# Changing a nanobody's interface with a YiiM-like helical domain

The target is a YiiM-like 3-alpha helix domain-containing protein from Rhizobium, and the binder is a 122-residue nanobody.

Target sequence: MTTLEELIDRTRLDLADESLGVRRSWEDMFRYTLKHYPKETPLDDFDVKLLEARFRASNMNPPVVDGYAKRWRDLLQRSTGV

Starting design: QVQLQESGGGLVQAGGSLRLSCAASGNISNIKIWGWYRQAPGKERELVAGISRKGYTLYADSVKGRFTISRDNAKNTVYLQMNSLKPEDTAVYYCAVKPRDNIYFTSKDLYWGQGTQVTVSS

In silico complex, binder last:
Amino acid sequence: MTTLEELIDRTRLDLADESLGVRRSWEDMFRYTLKHYPKETPLDDFDVKLLEARFRASNMNPPVVDGYAKRWRDLLQRSTGV
Amino acid sequence: QVQLQESGGGLVQAGGSLRLSCAASGNISNIKIWGWYRQAPGKERELVAGISRKGYTLYADSVKGRFTISRDNAKNTVYLQMNSLKPEDTAVYYCAVKPRDNIYFTSKDLYWGQGTQVTVSS
């Protein structure tokens, strides 16, 4: 069962040669996500809609919430093809 | 197009070592990421180790300190040195590469080798 940690690690490798700004932007997303979902969470149990609601409840900037949600949906869509 | 040829798998006793090799040929100038993945029976493929064009390395927690990924640019070959092998390391090991121009964040964009069996007996 693929976990949130495995998906995060694959994404880190894919971004390794990107600029510091790009890498920091993604690491921020991972850090905020891990406040709500343990890294061991199976991807089947990872609910992006619930995550969005929790980000909004913490007063995260709405465009940032939308951006993070899009990134997670894209990652999840692609990970199901492995 | 990229072709990957893996070698170095086999049967080894626990505590032993193996070195896997993956030679790439074809349109190799555009490779962004080299990786080793493994798949144990009944499990999904998992990333074991990866190395970027600039040499950044990343390891799964279960192999940190025991496995080392490295690359020989002149030979277009990536290696996985596996030390202190455990029975739970038993799996088919796959070499994979990600091209530079592909959509990021998908395993569907990887070119895969055929896999090499590693079996660690207790």

All structures and binding outcomes here are computational estimates, and none has been measured. Residues are numbered sequentially along each chain, without an antibody numbering scheme.

The starting design lies along the target helix that includes D9, R10, L13 and D14. Its CDR2 meets the target's D17, in the loop just beyond, while CDR3 reaches across to L75 and R78 on another helix. Each step changes the parent sequence, meaning the best design so far. Changed residues belong to the binder, and the residues they touch belong to the target.

## Step 1: S52R

S52, in CDR2, hydrogen-bonds to D17. What is the expected effect of S52R on binding?

Prediction: It is expected to diminish binding. No reliable pose emerges. Arginine could pair with aspartate, but is probably too long for this spot.

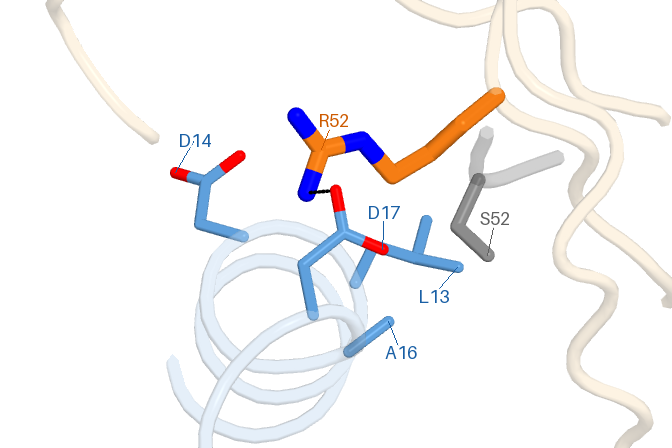
S52R beside the target's L13, D14, A16 and D17, with the old side chain gray, the new one orange and target residues blue. Here and below, any dashes link polar atoms that lie close in one sampled model; the discussion ignores those that don't recur across predictions.

## Step 2: S52A

Alanine removes the hydroxyl that S52 offers D17. What happens to affinity?

Prediction: Affinity falls. The binder's placement becomes uncertain. Since alanine adds no bulk, the hydrogen bond itself seems to matter.

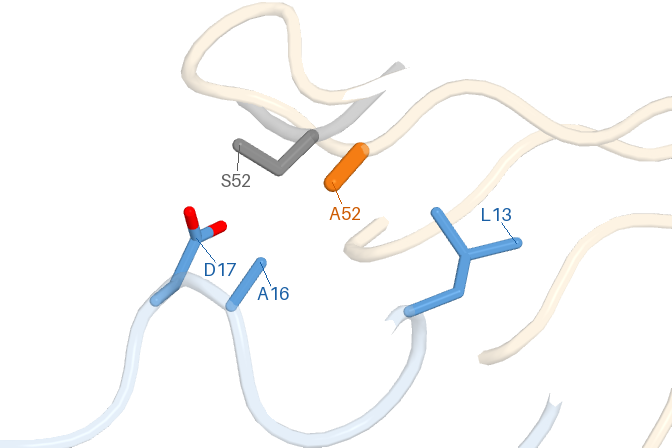
S52A with the target's L13, A16 and D17.

## Step 3: I33L

I33, in CDR1, rests against L13 and D14. Does I33L strengthen or weaken the complex?

Prediction: It does neither. Leucine, similarly sized and nonpolar, touches the same residues. The binder's Y104 gains a backbone hydrogen bond to D14 and contact with L75, to no clear benefit.

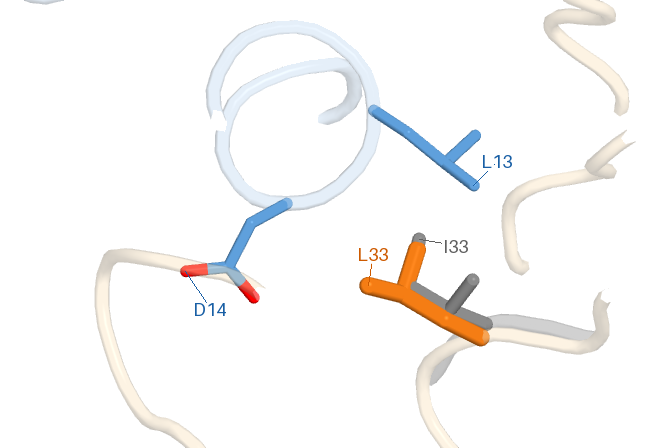
I33L with the target's L13 and D14.

## Step 4: Y56D

Y56, in CDR2, lies against A16. Should we worry that Y56D harms binding?

Prediction: Yes, binding is predicted to worsen. The complex cannot be modelled with confidence. The new negative charge may be repelled by the target's nearby D17.

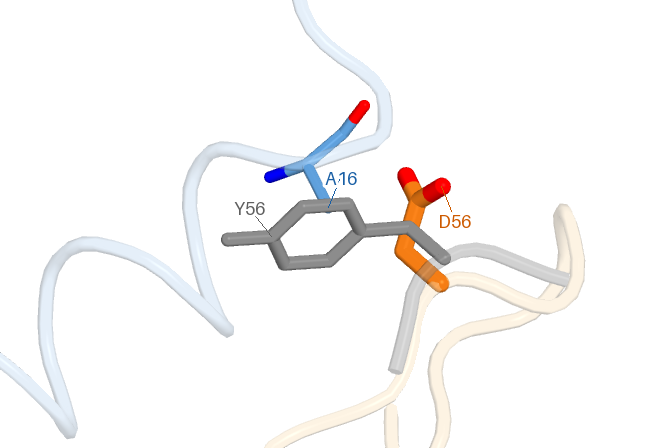
Y56D with the target's A16.

## Step 5: S107L

S107, in CDR3, only grazes R78 and V82. Does the S107L variant lose or gain affinity relative to the parent sequence?

Prediction: It gains affinity. Leucine settles against R10, plausibly using the nonpolar stem of that arginine. Elsewhere, the binder's L47 gains a backbone hydrogen bond to E6, its D61 pairs with K39, and its E46 no longer sits by the like-charged E6. Its K32 loses a salt bridge to E18, and its K98 stops packing against D14. S107L joins the parent sequence.

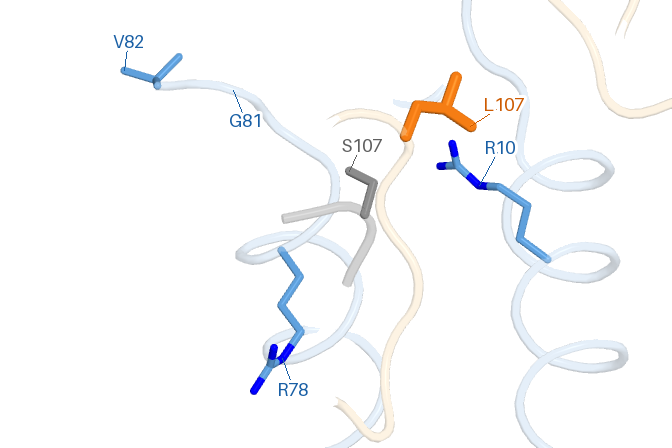
S107L with the target's R10, R78, G81 and V82.

## Step 6: Y56I

Isoleucine replaces the ring that Y56 lays on A16. How does Y56I fare against the parent sequence?

Prediction: It fares about equally. Isoleucine keeps the A16 contact, suggesting that a ring is unnecessary. The binder's E44 loses its hydrogen bond to T2.

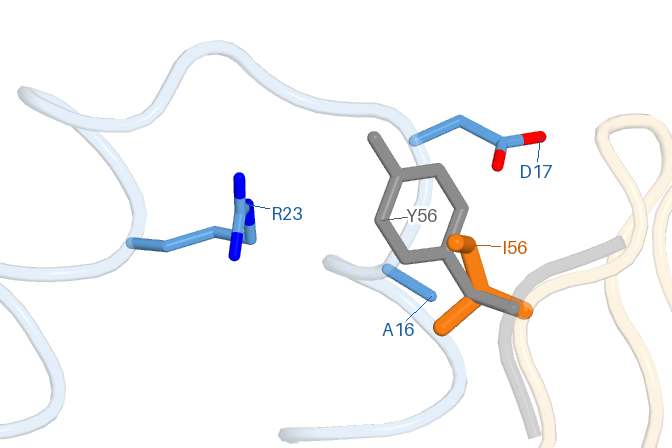
Y56I with the target's A16, D17 and R23.

## Step 7: S52I

A branched, nonpolar side chain replaces the serine bonded to D17. What effect is expected?

Prediction: Binding should diminish greatly. No dependable arrangement is found. Isoleucine cannot make the hydrogen bond and probably crowds the aspartate too.

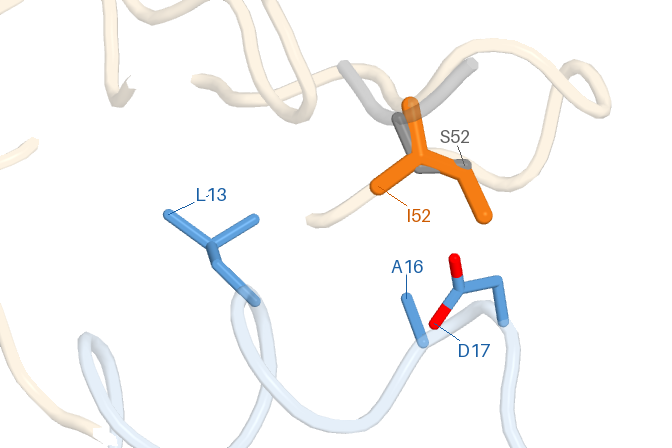
S52I with the target's L13, A16 and D17.

## Step 8: K54H

K54, in CDR2, leans on D17 and hydrogen-bonds to it through the backbone. What happens to affinity with K54H?

Prediction: Affinity drops. The docking is left in doubt. Histidine, stiffer and mostly neutral, may suit the acidic neighbor less well.

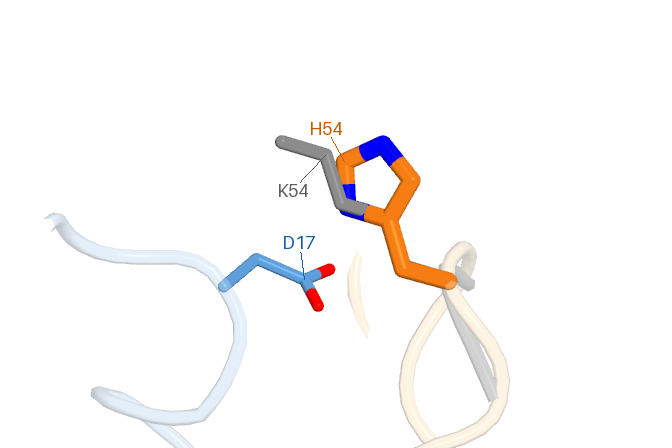
K54H with the target's D17.

## Step 9: K32R

K32, in CDR1, packs against D14, forms a salt bridge with it and hydrogen-bonds to its backbone. Does K32R strengthen or weaken the complex?

Prediction: It weakens it. No trustworthy pose results. The charge is preserved, so arginine's broader tip may be a poor geometric fit.

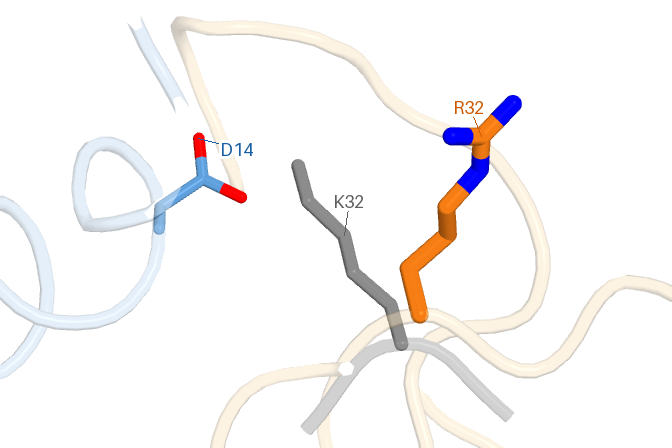
K32R with the target's D14.

## Step 10: K98Y

K98, in CDR3, also forms a salt bridge with D14. Is K98Y cause for concern?

Prediction: Yes, binding is expected to suffer. The binder finds no convincing position. Tyrosine removes a positive partner for D14, which is the likely cost, and also adds bulk.

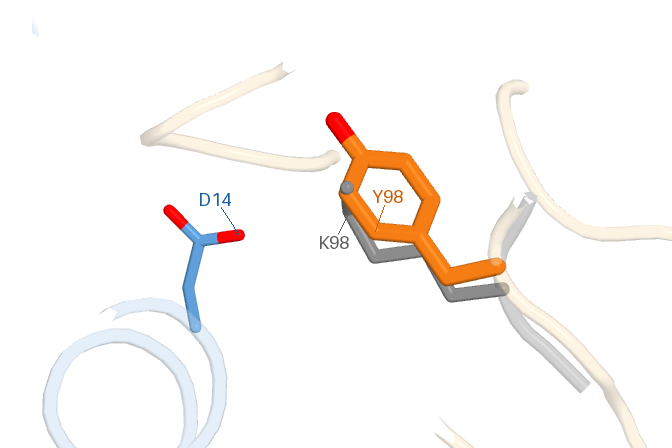
K98Y with the target's D14.

## Step 11: G50L

G50, in CDR2, just brushes L13. Does G50L lose or gain affinity?

Prediction: It loses a great deal. The complex has no well-defined pose. Pairing two leucines sounds attractive, but there may be no room for a side chain here.

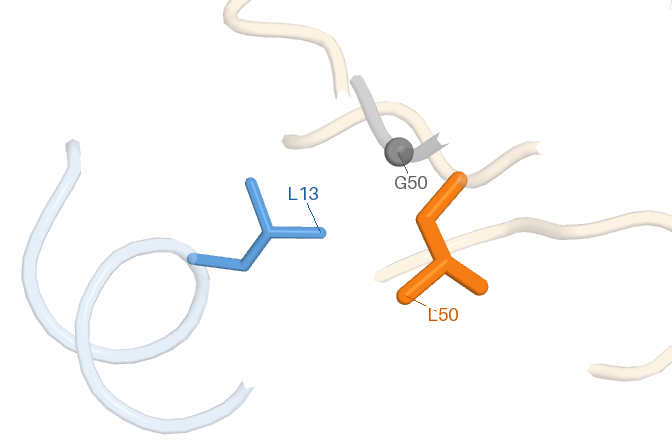
G50L with the target's L13.

## Step 12: G50M

Methionine puts a flexible, unbranched chain at the same glycine beside L13. How does G50M fare?

Prediction: It fares far worse. Placement is again unresolved. Two differently shaped side chains giving the same result suggest that the target's L13 needs this space.

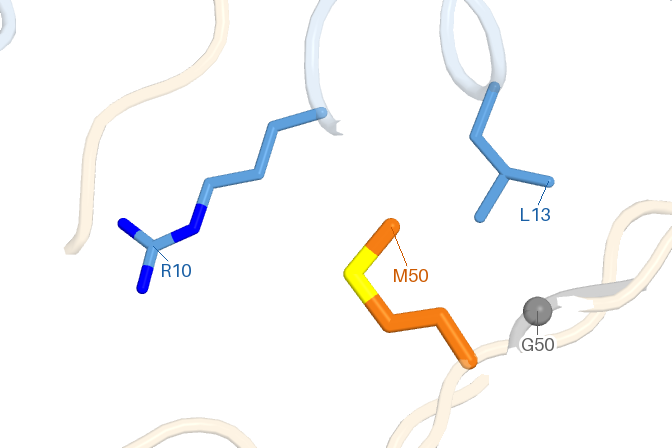
G50M with the target's R10 and L13.

## Step 13: I33T

I33 still touches L13 and D14, and threonine is smaller and more polar. What is the expected effect of I33T?

Prediction: It is expected to enhance binding. Threonine keeps the L13 contact and withdraws from D14, although the binder's E46 comes close to the like-charged E6 again. Less nonpolar bulk may favor D14's salt bridges, which would also explain why leucine brings no gain. I33T is carried forward.

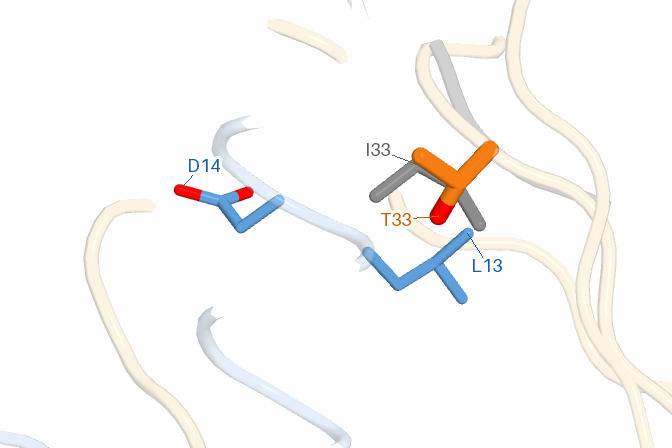
I33T with the target's L13 and D14.

## Step 14: Y56A

Alanine trims Y56, which lies on A16, to a methyl group. What happens to affinity?

Prediction: Affinity rises. Alanine only skims A16 and D17, so the contacts do not explain the gain. A small, neutral residue may let CDR2 settle without the charge that aspartate brings. Y56A enters the parent sequence.

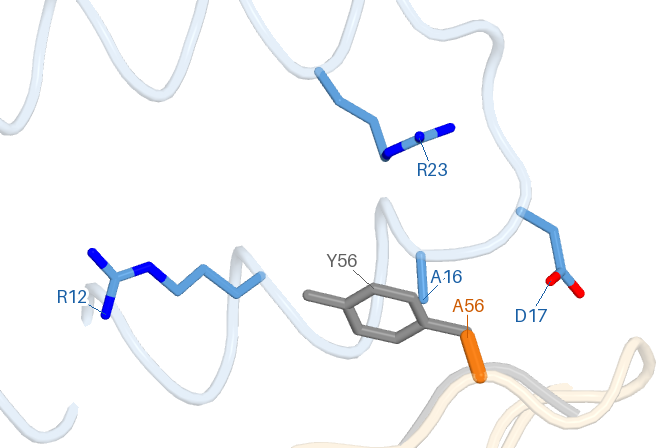
Y56A with the target's R12, A16, D17 and R23.

## Step 15: K108P

K108, in CDR3, makes only glancing contact with G81. Does K108P strengthen or weaken the complex?

Prediction: It weakens it. Proline has no lasting contact with the target. So little contact is lost that its rigid backbone may be responsible, distorting CDR3.

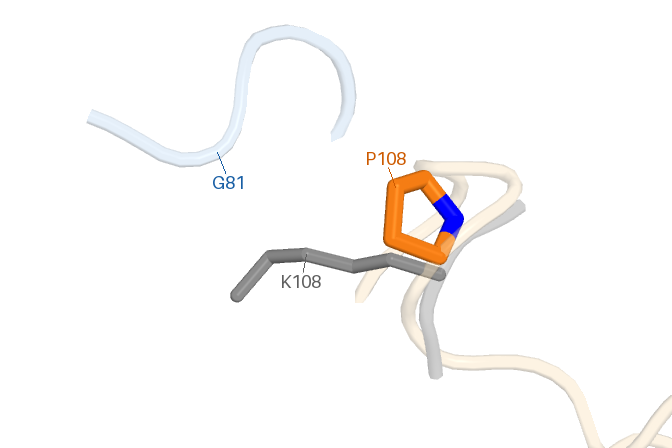
K108P with the target's G81.

## Step 16: L58Y

L58, in CDR2, sits against D9 and R12. Should L58Y worry us?

Prediction: Yes, binding is predicted to worsen sharply. Tyrosine keeps both contacts and adds a hydrogen bond to D9. However, the binder's K32 loses its hydrogen bond to the D14 backbone, and its L47 loses the one to E6. The larger ring may shift the whole binder, costing more than the new bond and the easing of E46's repulsion from E6 repay.

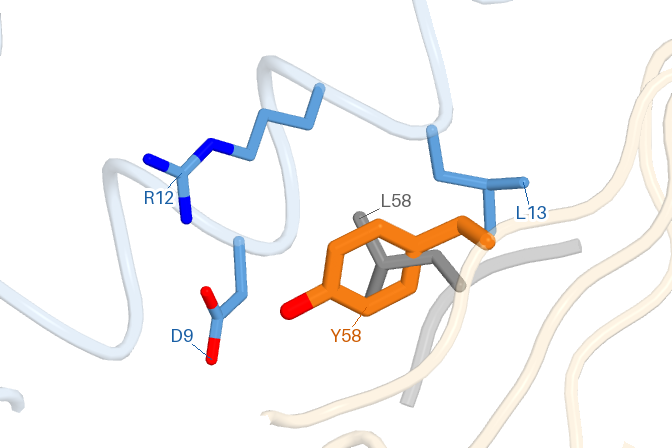
L58Y with the target's D9, R12 and L13.

## Step 17: L110Y

L110, in CDR3, has no persistent target contact. Does L110Y lose or gain affinity?

Prediction: There is neither gain nor loss. Tyrosine also stays clear of the target. The binder's T106 gains a hydrogen bond to the R78 backbone but leaves S79 and T80, and its F105 leaves L7. These shifts may cancel out.

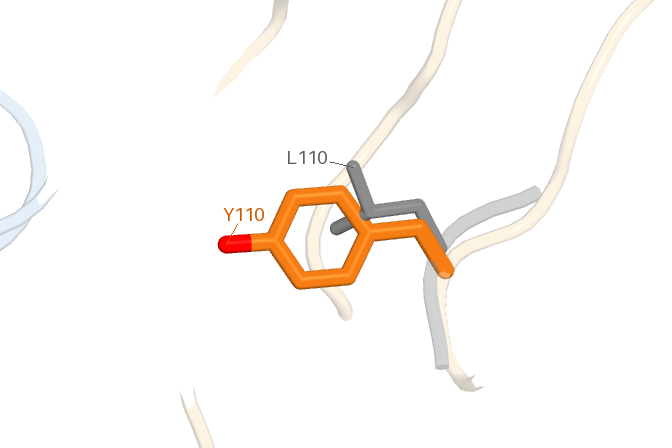
L110Y, with no target residue near enough to draw.

## Step 18: F105R

F105, in CDR3, nestles among L7, R10, T11, D14, L75, R78 and S79, and its backbone hydrogen-bonds to R10 and to the backbone of R78. How does F105R fare?

Prediction: It fares worse. Arginine retains T11 and L75 and forms a salt bridge with D14, but loses the remaining packing and the backbone bonds, and brings positive charge close to R78. The binder's T106 also leaves T80. The site appears to prefer a neutral ring.

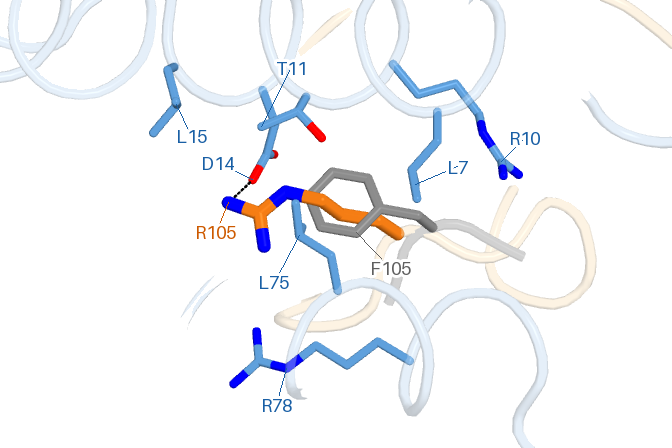
F105R with the target's L7, R10, T11, D14, L15, L75 and R78.

## The final design

The best design combines S107L, I33T and Y56A. It is predicted to bind far better than the starting design, and its modelled interface is moderately confident.

Final sequence: QVQLQESGGGLVQAGGSLRLSCAASGNISNIKTWGWYRQAPGKERELVAGISRKGATLYADSVKGRFTISRDNAKNTVYLQMNSLKPEDTAVYYCAVKPRDNIYFTLKDLYWGQGTQVTVSS

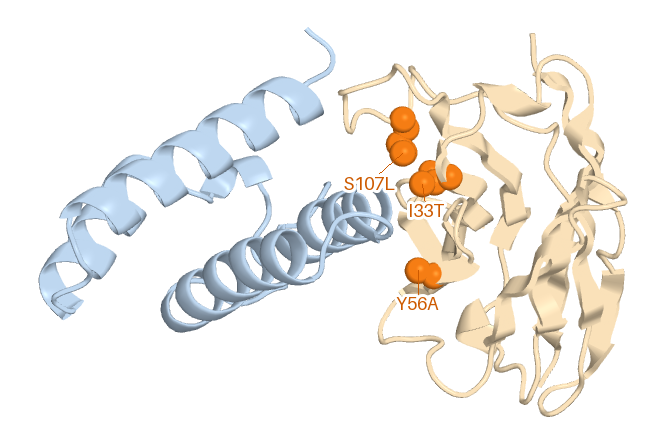
The final complex, with the target pale blue, the binder pale orange and side chains that differ from the start as orange spheres.

## What this target wants

The predictions favor precise partners for the target's two aspartates: lysines at binder positions 32 and 98 for D14, and serine at 52 with lysine at 54 for D17. Around the target's L13 they favor little bulk, with glycine at 50 and threonine at 33. Alanine does best of the residues tried at 56.

Nonpolar packing is favored from F105 between the helices, L107 against R10, and L58 against D9 and R12.

The predictions argue against large side chains at 50, loss of the serine at 52, negative charge at 56, a tyrosine at 58, arginine at 32 or 105, and proline at 108. A new hydrogen bond or salt bridge is no assurance of better predicted binding when it comes at the expense of existing contacts.